# Reading an antibody interface on an IPExxxVDY family protein

The target is an IPExxxVDY family protein from Flavobacteriaceae, possibly just one domain of it.

Target sequence: MELIDVMVFIPSFSKDKLICFKEKFLQGYISSDEFYESPKYSLPVLFETENFPEMWNYVLDKQGRSFTFYFENTNKIFCPKAAIQVNIDGSICLVLSVVDLDCAEEYESKLKNSFPDDKCVTSYSYFMPSSREDFYKSL

The site includes a helical stretch from D102 to K110, a patch around K24, F25 and Q27, and a loop from T74 to F78. The binder is an antibody Fv.

Starting design: VH: DVKLVESGGGLVKPGGSLKLSCAASGFTFDDYVMSWVRQTPEKRLEWVAIIGWMGKHKYYSDSVKGRFTISRDNAKNTLYLQMSSLKSEDTAMYYCTRDLDGFNPSAVFAYWGQGTSVTVSS VL: DIQMTQSPASLSASVGETVTITCRASGNINNNLAWYQQKQGKSPQLLVYNADNLVDGVPSRFSGSGSGTQYSLKINSLQPEDFGSYYCQHSYGVPFTFGGGTKLEIK

Folding the sequences together gives this model.
């Protein structure tokens, strides 16, 4: 049973949108990672921790601090997984991973209402764009 | 205050039809998943149907599938249950319920109306 | 389909006693378990969700616990207003099923 990703792409860094998404959609979700390093997949590593709140606050503090957060909540039977990616260029991917196409349509509408000025995309093969350039190429 | 008021119940013969309504107020109706839950004369609780906030995502219990249709009118803040081919085992108090979470549903029935009674008897 | 077996079906207790009601699921429900209270002549009311989260305003003498297939509702120091019926319900996928209920009566 493959999950379907509903993504909002936010081209400019926004602490308020990150907080809003986490507080509205991710109550009761827990981080899936046990170790956090930023930037991931690049050297040098500028910040690392085993503590979720430390990495979250580091990324929120200013643009240019990248990380991809993965979340789970088994009590959310329609949306058991989620992700927040903050890219080096400040662009943001907000992702809800949902159980079927009807759920994807419903969650897409709720995300569009919450983030009306940003692009919402439903995708079956989920690669989060690492930059604004990559996002616009994938359209 | 969240308020849910059911109506449309009554006495009907087997094979008959009824349409239940639930008027909702005190919250943003089109943010929430809604359900119908019924309570039999033996006091058992049975989930009947659930509908997403756009009215597109719908599930039914096996006992009513094909006979009942859940729907909603978000402009009127009203939830509906169209019941057809009614059977004696459909006799129950029918409750309108709202999900706990307005952003990410959990299928937890957080608010209940007072109910409307349906009796299916010859 | 996951079935909920609730016990006991009926329970008599005095004010001040501690009681425990149990629910067993026929398969793992991963803490997707709610408890409802129904007082005579009233609609059910949510008490607990996610197995152990109390709804705001529910007295702390109520507590939920359990995991996997076995769950409990404990009521410490019963009060007169606690008498009524109690139901568990799982939300681990469709169909959402309820336990058979427990009628809690004053002794």
């Amino acid at each position: 049973m493959e999950l379907i990703d509903v993504m909002v792409f936010i081209p400019s860094f926004s602490k308020d949108k990150l907080i809003c998404f986490k507080e509205k959609f991710l109550q009761g979700y827990i981080s899936s990672d046990e170790f956090y390093e930023s930037p991931k997949y690049s050297l040098p590593v500028l910040f690392e921790t085993e503590n979720f709140p430390e990495m979250w606050n580091y990324v929120l503090d200013k643009q240019g601090r990248s990380f991809t957060f993965y979340f789970e909540n088994t009590n959310k039977i329609f949306c058991p997984k989620a992700a927040i990616q903050v890219n080096i260029d400040g662009s943001i991917c907000l992702v809800l991973s949902v159980v079927d196409l009807d759920c994807a349509e419903e969650y897409e509408s709720k995300l569009k209402n919450s983030f009306p000025d940003d692009k919402c995309v439903t995708s079956y093969s989920y690669f989060m764009p690492s930059s604004r350039e990559d996002f616009y190429k994938s359209l | 205050d969240v308020k849910l008021v059911e109506s449309g119940g009554g006495l009907v013969k087997p094979g008959g039809s009824l349409k239940l309504s639930c008027a909702a107020s005190g919250f943003t109706f089109d943010d929430y998943v809604m359900s119908w839950v019924r309570q039999t004369p033996e006091k058992r609780l049975e989930w009947v149907a659930i509908i997403g906030w756009m009215g597109k995502h719908k599930y039914y219990s096996d006992s009513v599938k094909g006979r009942f249709t859940i729907s909603r009118d978000n402009a009127k803040n009203t939830l509906y249950l169209q019941m057809s081919s009614l059977k004696s085992e459909d006799t129950a108090m029918y409750y309108c319920t709202r999900d706990l979470d307005g952003f990410n549903p959990s299928a937890v029935f957080a608010y209940w109306g007072q109910g409307t009674s349906v009796t299916v008897s010859s | 389909d996951i079935q909920m077996t609730q016990s006991p079906a009926s329970l008599s207790a005095s004010v001040g006693e501690t009681v425990t009601i149990t629910c067993r699921a026929s398969g793992n429900i991963n803490n997707n378990l709610a408890w409802y209270q129904q007082k005579q002549g009233k609609s059910p009311q949510l008490l607990v969700y996610n197995a152990d989260n109390l709804v705001d305003g529910v007295p702390s003498r109520f507590s939920g616990s359990g995991s996997g297939t076995q769950y409990s509702l404990k009521i410490n120091s019963l009060q007169p207003e606690d008498f009524g019926s109690y139901y568990c319900q799982h939300s681990y996928g469709v169909p959402f099923t309820f336990g058979g209920g427990t009628k809690l009566e004053i002794k």

Binder residues are marked HC (heavy chain) or LC (light chain) and numbered sequentially along each chain; unmarked residues are the target's. All structures and outcomes here are computed, not measured. Each variant is built on and compared with the incumbent, the best design so far.

## The light chain and the T74–F78 loop

What does LC G93Y do? The glycine, in CDR-L3, only grazes I77.

Prediction: The variant ranks worse, and no reliable binding geometry emerges. A bulky ring may be hard to accommodate here.

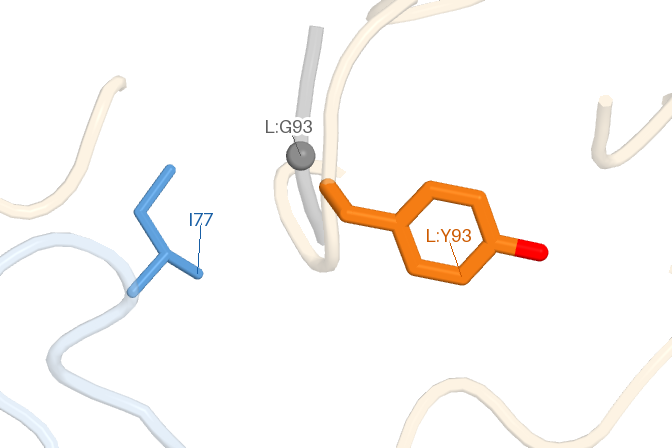
LC G93Y near I77, with the old side chain gray, the new one orange and target residues blue, as in all close-ups. Each close-up shows one of several predicted models, with close polar atoms joined by dashes; some don't hold up in repeat predictions, and the text doesn't count them.

How does LC N32D fare? This CDR-L1 asparagine hydrogen-bonds to the T74 backbone and rests against N75.

Prediction: The modelled interaction gets much weaker, leaving the placement uncertain. Aspartate keeps the shape but adds a charge and cannot donate a hydrogen bond, probably a poor match for a backbone carbonyl.

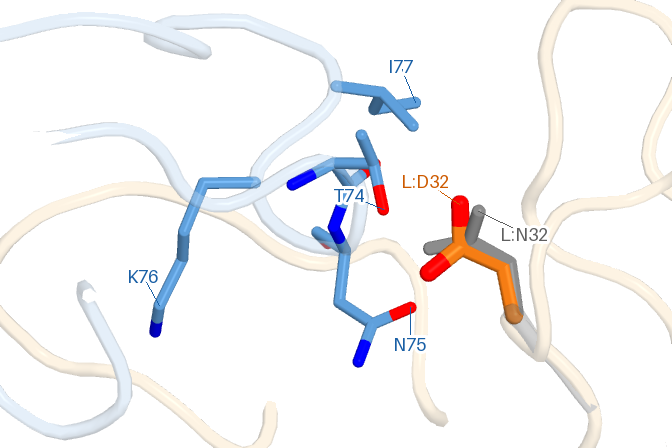
LC N32D, laid onto the earlier design's pose, with T74 and N75.

What about LC N32S, at the same contact with T74 and N75?

Prediction: The replacement is tolerated, with little change in rank. Serine touches and hydrogen-bonds to N75, suggesting that a small, neutral polar group suffices. The starting design remains the incumbent.

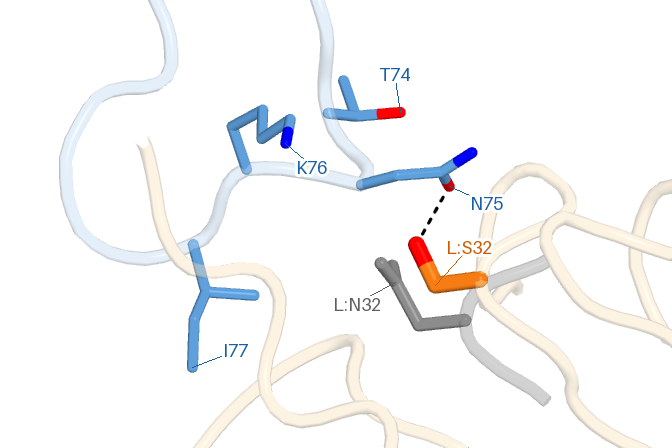
LC N32S with T74 and N75.

## The heavy-chain loops across the site

What happens with HC N104D? This CDR-H3 asparagine lies against K76 and Y107. It hydrogen-bonds to Y29, Y107 and the F25 backbone, and through its own backbone to K76.

Prediction: The complex is strongly destabilized, with no dependable pose. Burying a charge among aromatic residues may be costly, even with K76 nearby.

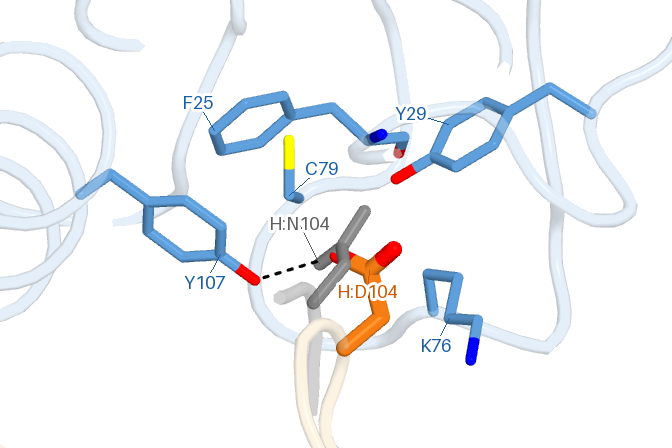
HC N104D with F25, Y29, K76 and Y107.

What comes of HC V33G/G52Y/H57P/L100P? In CDR-H2, HC G52 brushes E106, while HC H57 contacts D102, C103 and E106, with a backbone hydrogen bond to E106. The other two lack persistent contacts.

Prediction: This variant ranks worse. HC Y52 reaches F78, C103 and E106, but LC F96 leaves I77. HC P57 loses the bond to E106, as proline has no backbone NH. That may contribute, though the replacements cannot be separated.

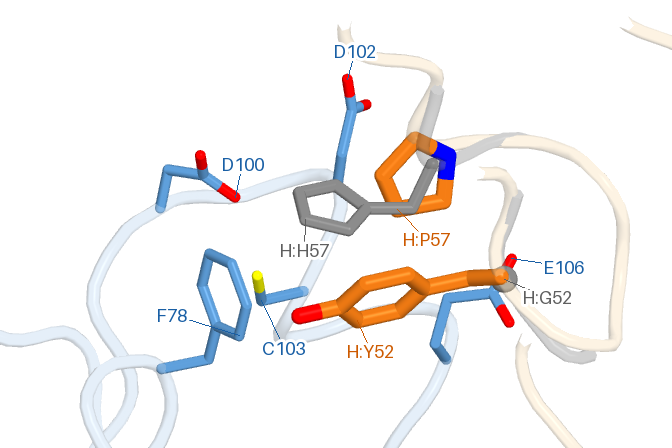
HC H57P/G52Y with F78, D102, C103 and E106.

How about HC Y59V/F103P with LC N50S/S91I? HC Y59 hydrogen-bonds to D100, HC F103 sits against K24 and F25, LC N50 hydrogen-bonds to N75, and LC S91 skims I77.

Prediction: The rank is essentially unchanged, so the incumbent stays. HC P103 still contacts K24 and F25. The side-chain bonds to D100 and N75 disappear, so they may be dispensable, or offset by gains such as HC I50 meeting F78.

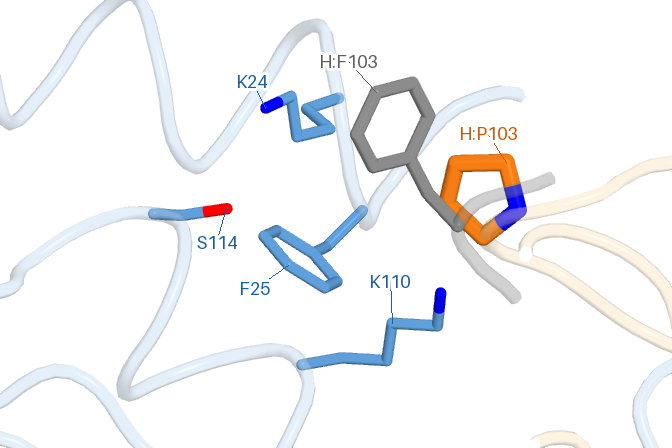
HC F103P with K24, F25 and K110.

## CDR-H2 on the helix, with its neighboring loops

What is the effect of HC W53M? The tryptophan lies across E106, Y107 and K110, and hydrogen-bonds to E106 and S109.

Prediction: The replacement is severely damaging, and the binder finds no convincing position. Flexible methionine probably cannot replace the broad, rigid ring, and it lacks the ring's hydrogen-bond donor.

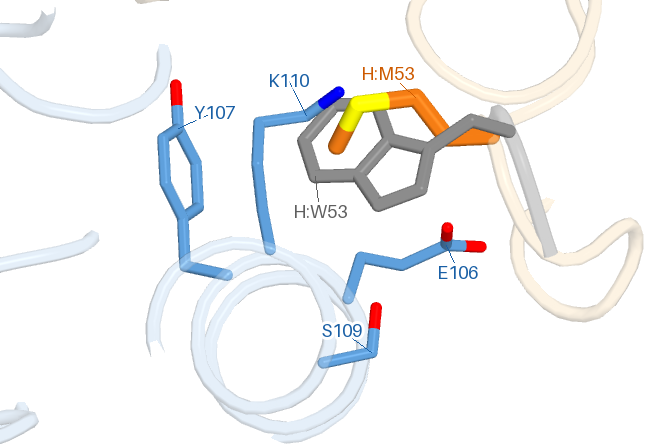
HC W53M, laid onto the earlier design's pose, with E106, Y107, S109 and K110.

Where does HC H57T lead? The histidine touches D102, C103 and E106, and its backbone bonds to E106.

Prediction: The modelled interaction gets stronger, making this the new incumbent. Threonine keeps the E106 bond and adds one to the C103 backbone, while the HC G55 backbone also engages E106. A short hydroxyl side chain seems to let the loop settle against the helix.

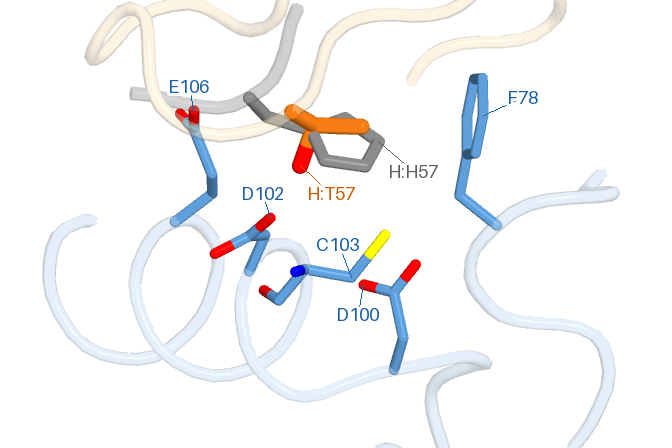
HC H57T with D102, C103 and E106.

What follows from HC K56N/N104Y/S106Y with LC G93M? HC K56 forms a salt bridge with E105, and HC N104 has its bonds around F25, Y29 and Y107. HC S106 grazes N75 and K76, and LC G93 grazes I77.

Prediction: The variant ranks far worse and yields no trustworthy pose. Three positions gain bulk, so crowding is plausible, but no single replacement can be blamed.

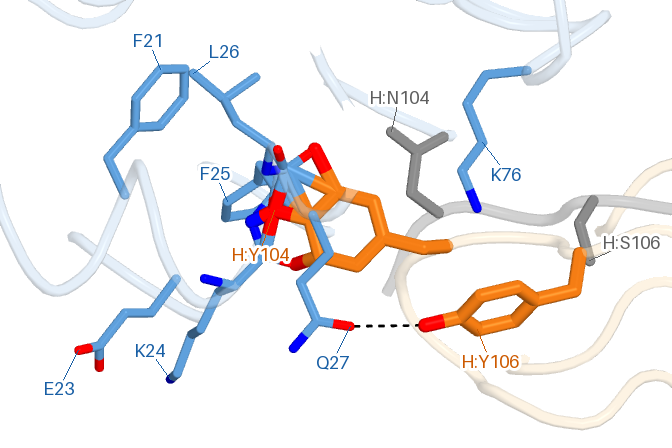
HC N104Y/S106Y with K24, F25, Q27 and K76.

And HC M54I/K56S/F103Y/N104V? HC M54 contacts E106 and S109, HC K56 pairs with E105, HC F103 now touches just K24, and HC N104 retains its hydrogen-bond network.

Prediction: The combination is advantageous, and all four replacements carry forward. HC I54 extends to E105, and HC S56 trades the salt bridge for a hydrogen bond. HC Y103 spans K24, F25 and K110, while HC V104 nestles against F25, Q27 and K76.

Credit belongs to the group, but neither the salt bridge nor the asparagine's network appears essential. That suggests HC N104D suffered from its charge more than from lost bonds.

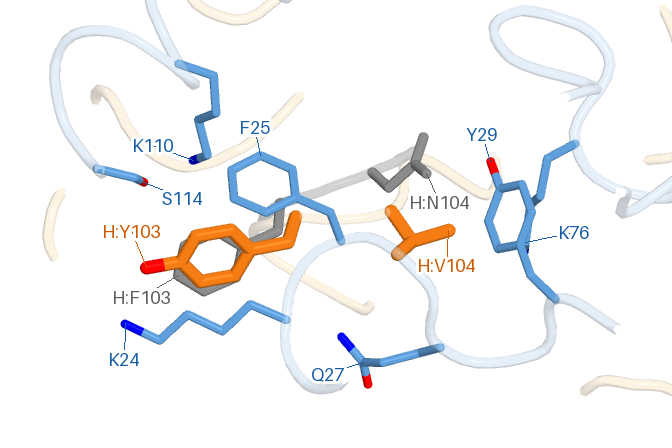
HC N104V/F103Y with K24, F25, Q27, K76 and K110.

What results from HC S56I/Y59V/Y103W with LC N32G? HC S56 hydrogen-bonds to E105, HC Y59 now leans on F78, HC Y103 spans K24, F25 and K110, and LC N32 bonds to N75.

Prediction: The complex is destabilized relative to the incumbent. The side-chain bonds to E105 and N75 vanish, and HC W103 misses K110. Together these losses may outweigh new light-chain contacts with T74.

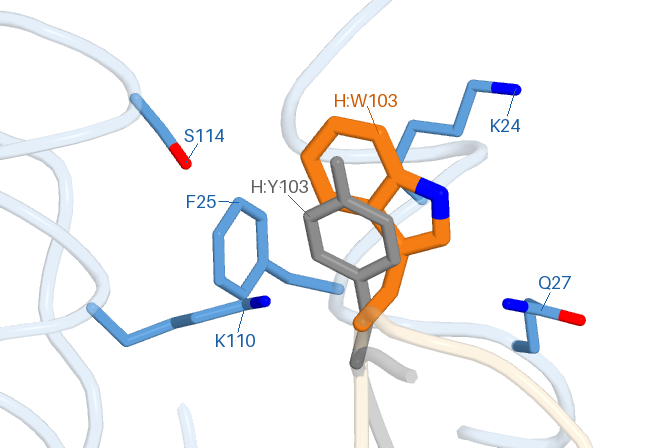
HC Y103W with K24, F25 and K110.

## CDR-L3 and CDR-H3 around K76 and F25

What does LC G93D bring? The glycine still makes only glancing contact with I77.

Prediction: The modelled interaction gets much stronger, and this becomes the incumbent. Aspartate merely brushes K76 and I77, so direct contacts do not explain the size of the gain. Longer-range attraction to K76 or a steadier loop might. Elsewhere, HC I50 meets F78 and HC Y59 regains its bond to D100.

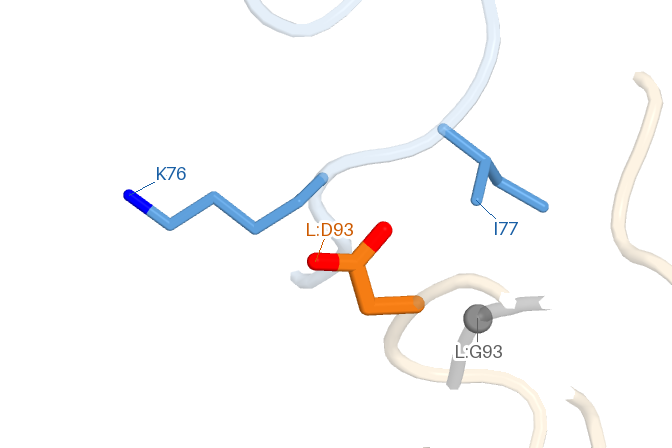
LC G93D with K76 and I77.

How does LC S91N compare? The serine lightly touches N75 and I77.

Prediction: It ranks about the same and is not kept. Asparagine makes the same faint contacts, suggesting this position contributes little directly.

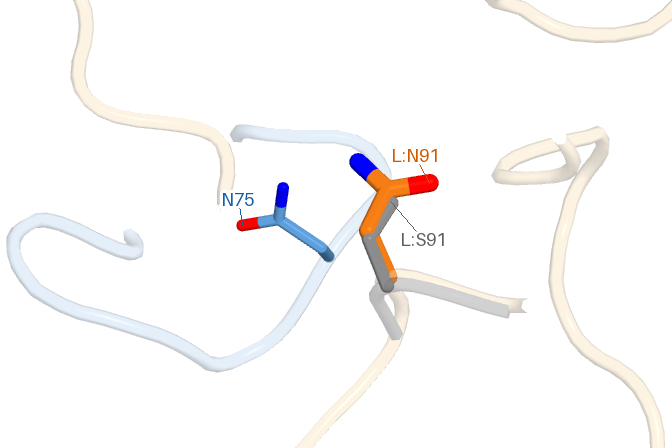
LC S91N with N75.

What about HC I54K/D101N/S106Y with LC Y92H? HC I54 contacts E105, E106 and S109, HC D101 hydrogen-bonds to Q27, and HC S106 skims I77. LC Y92 lies along T74 to K76, bonding backbone to backbone with K76.

Prediction: The set is highly damaging. The binder shifts: HC K54 pairs with E105, HC Y106 takes over Q27, and LC H92 bonds to T74 and N75. Meanwhile, CDR-H2 loses backbone bonds to E106, and HC D31 leaves its salt bridge with K110 to sit near the like-charged E106. The new contacts apparently cannot pay for that displacement.

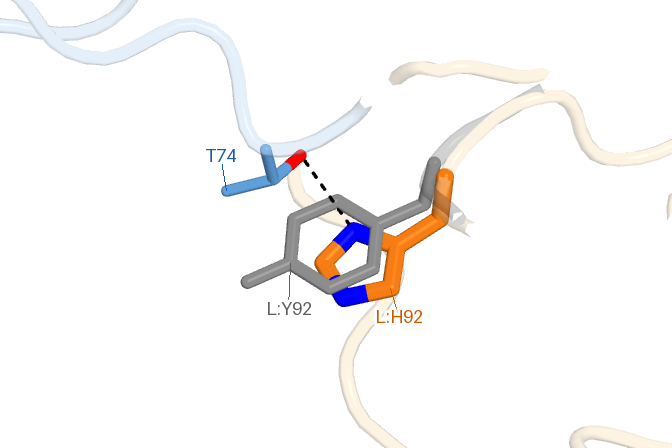
LC Y92H with T74, the old binder laid onto the new pose.

What does HC Y103Q change? The tyrosine covers K24, F25 and K110.

Prediction: The variant ranks far worse. Glutamine keeps only K24, and the bond from HC D101 to Q27 also goes. This patch probably needs a ring's nonpolar surface against F25 and the lysines' hydrocarbon stems.

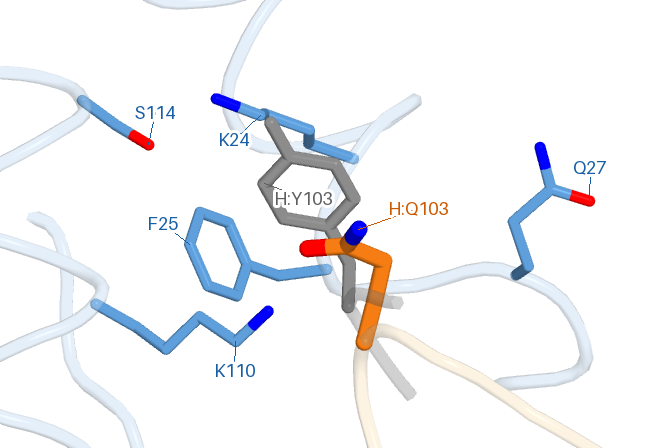
HC Y103Q with K24, F25 and K110.

How does HC D31Q/D101E/Y103W with LC D93Q turn out? HC D31 forms a salt bridge with K110, HC D101 bonds to Q27, HC Y103 covers K24, F25 and K110, and LC D93 brushes K76 and I77.

Prediction: The complex is greatly destabilized, and its arrangement becomes uncertain. Removing two negative charges near target lysines could matter, but none of these replacements is tested alone.

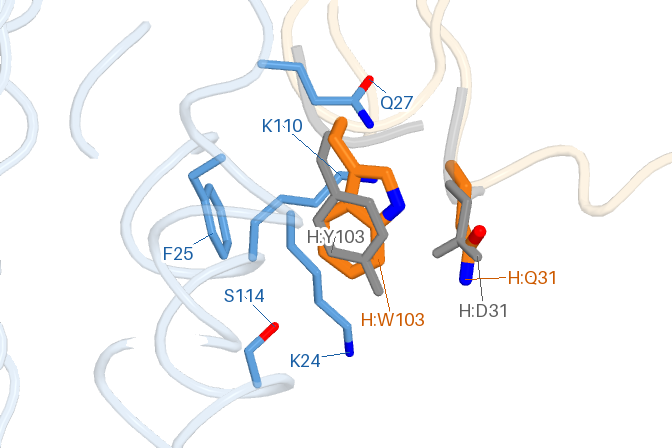
HC Y103W/D31Q with K24, F25 and K110.

## What this target wants

The best design carries HC M54I/K56S/H57T/F103Y/N104V and LC G93D. It ranks far better than the start, with a confidently predicted interface.

Final design: VH: DVKLVESGGGLVKPGGSLKLSCAASGFTFDDYVMSWVRQTPEKRLEWVAIIGWIGSTKYYSDSVKGRFTISRDNAKNTLYLQMSSLKSEDTAMYYCTRDLDGYVPSAVFAYWGQGTSVTVSS VL: DIQMTQSPASLSASVGETVTITCRASGNINNNLAWYQQKQGKSPQLLVYNADNLVDGVPSRFSGSGSGTQYSLKINSLQPEDFGSYYCQHSYDVPFTFGGGTKLEIK

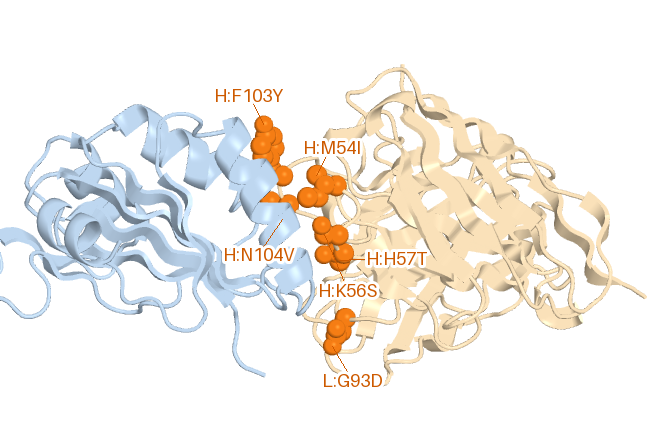
The final complex, with the target pale blue, the binder pale orange and side chains that differ from the start as orange spheres.

On the helix, the predictions favor tryptophan at HC 53, threonine at HC 57, and a CDR-H2 backbone placed to hydrogen-bond with E106. HC D31 supplies a salt bridge to K110, though its value is not isolated.

Around F25, they favor a ring at HC 103 and a compact, uncharged residue at HC 104, with tyrosine and valine in the best combination. Along the T74–F78 loop, they favor a neutral polar residue at LC 32 and aspartate at LC 93.

The replacements to avoid, by these predictions, are aspartate at LC 32 or HC 104, methionine at HC 53, glutamine at HC 103 and tyrosine at LC 93. Negative charge needs careful placement: along the same target loop, it is strongly favored at LC 93 and strongly disfavored at LC 32.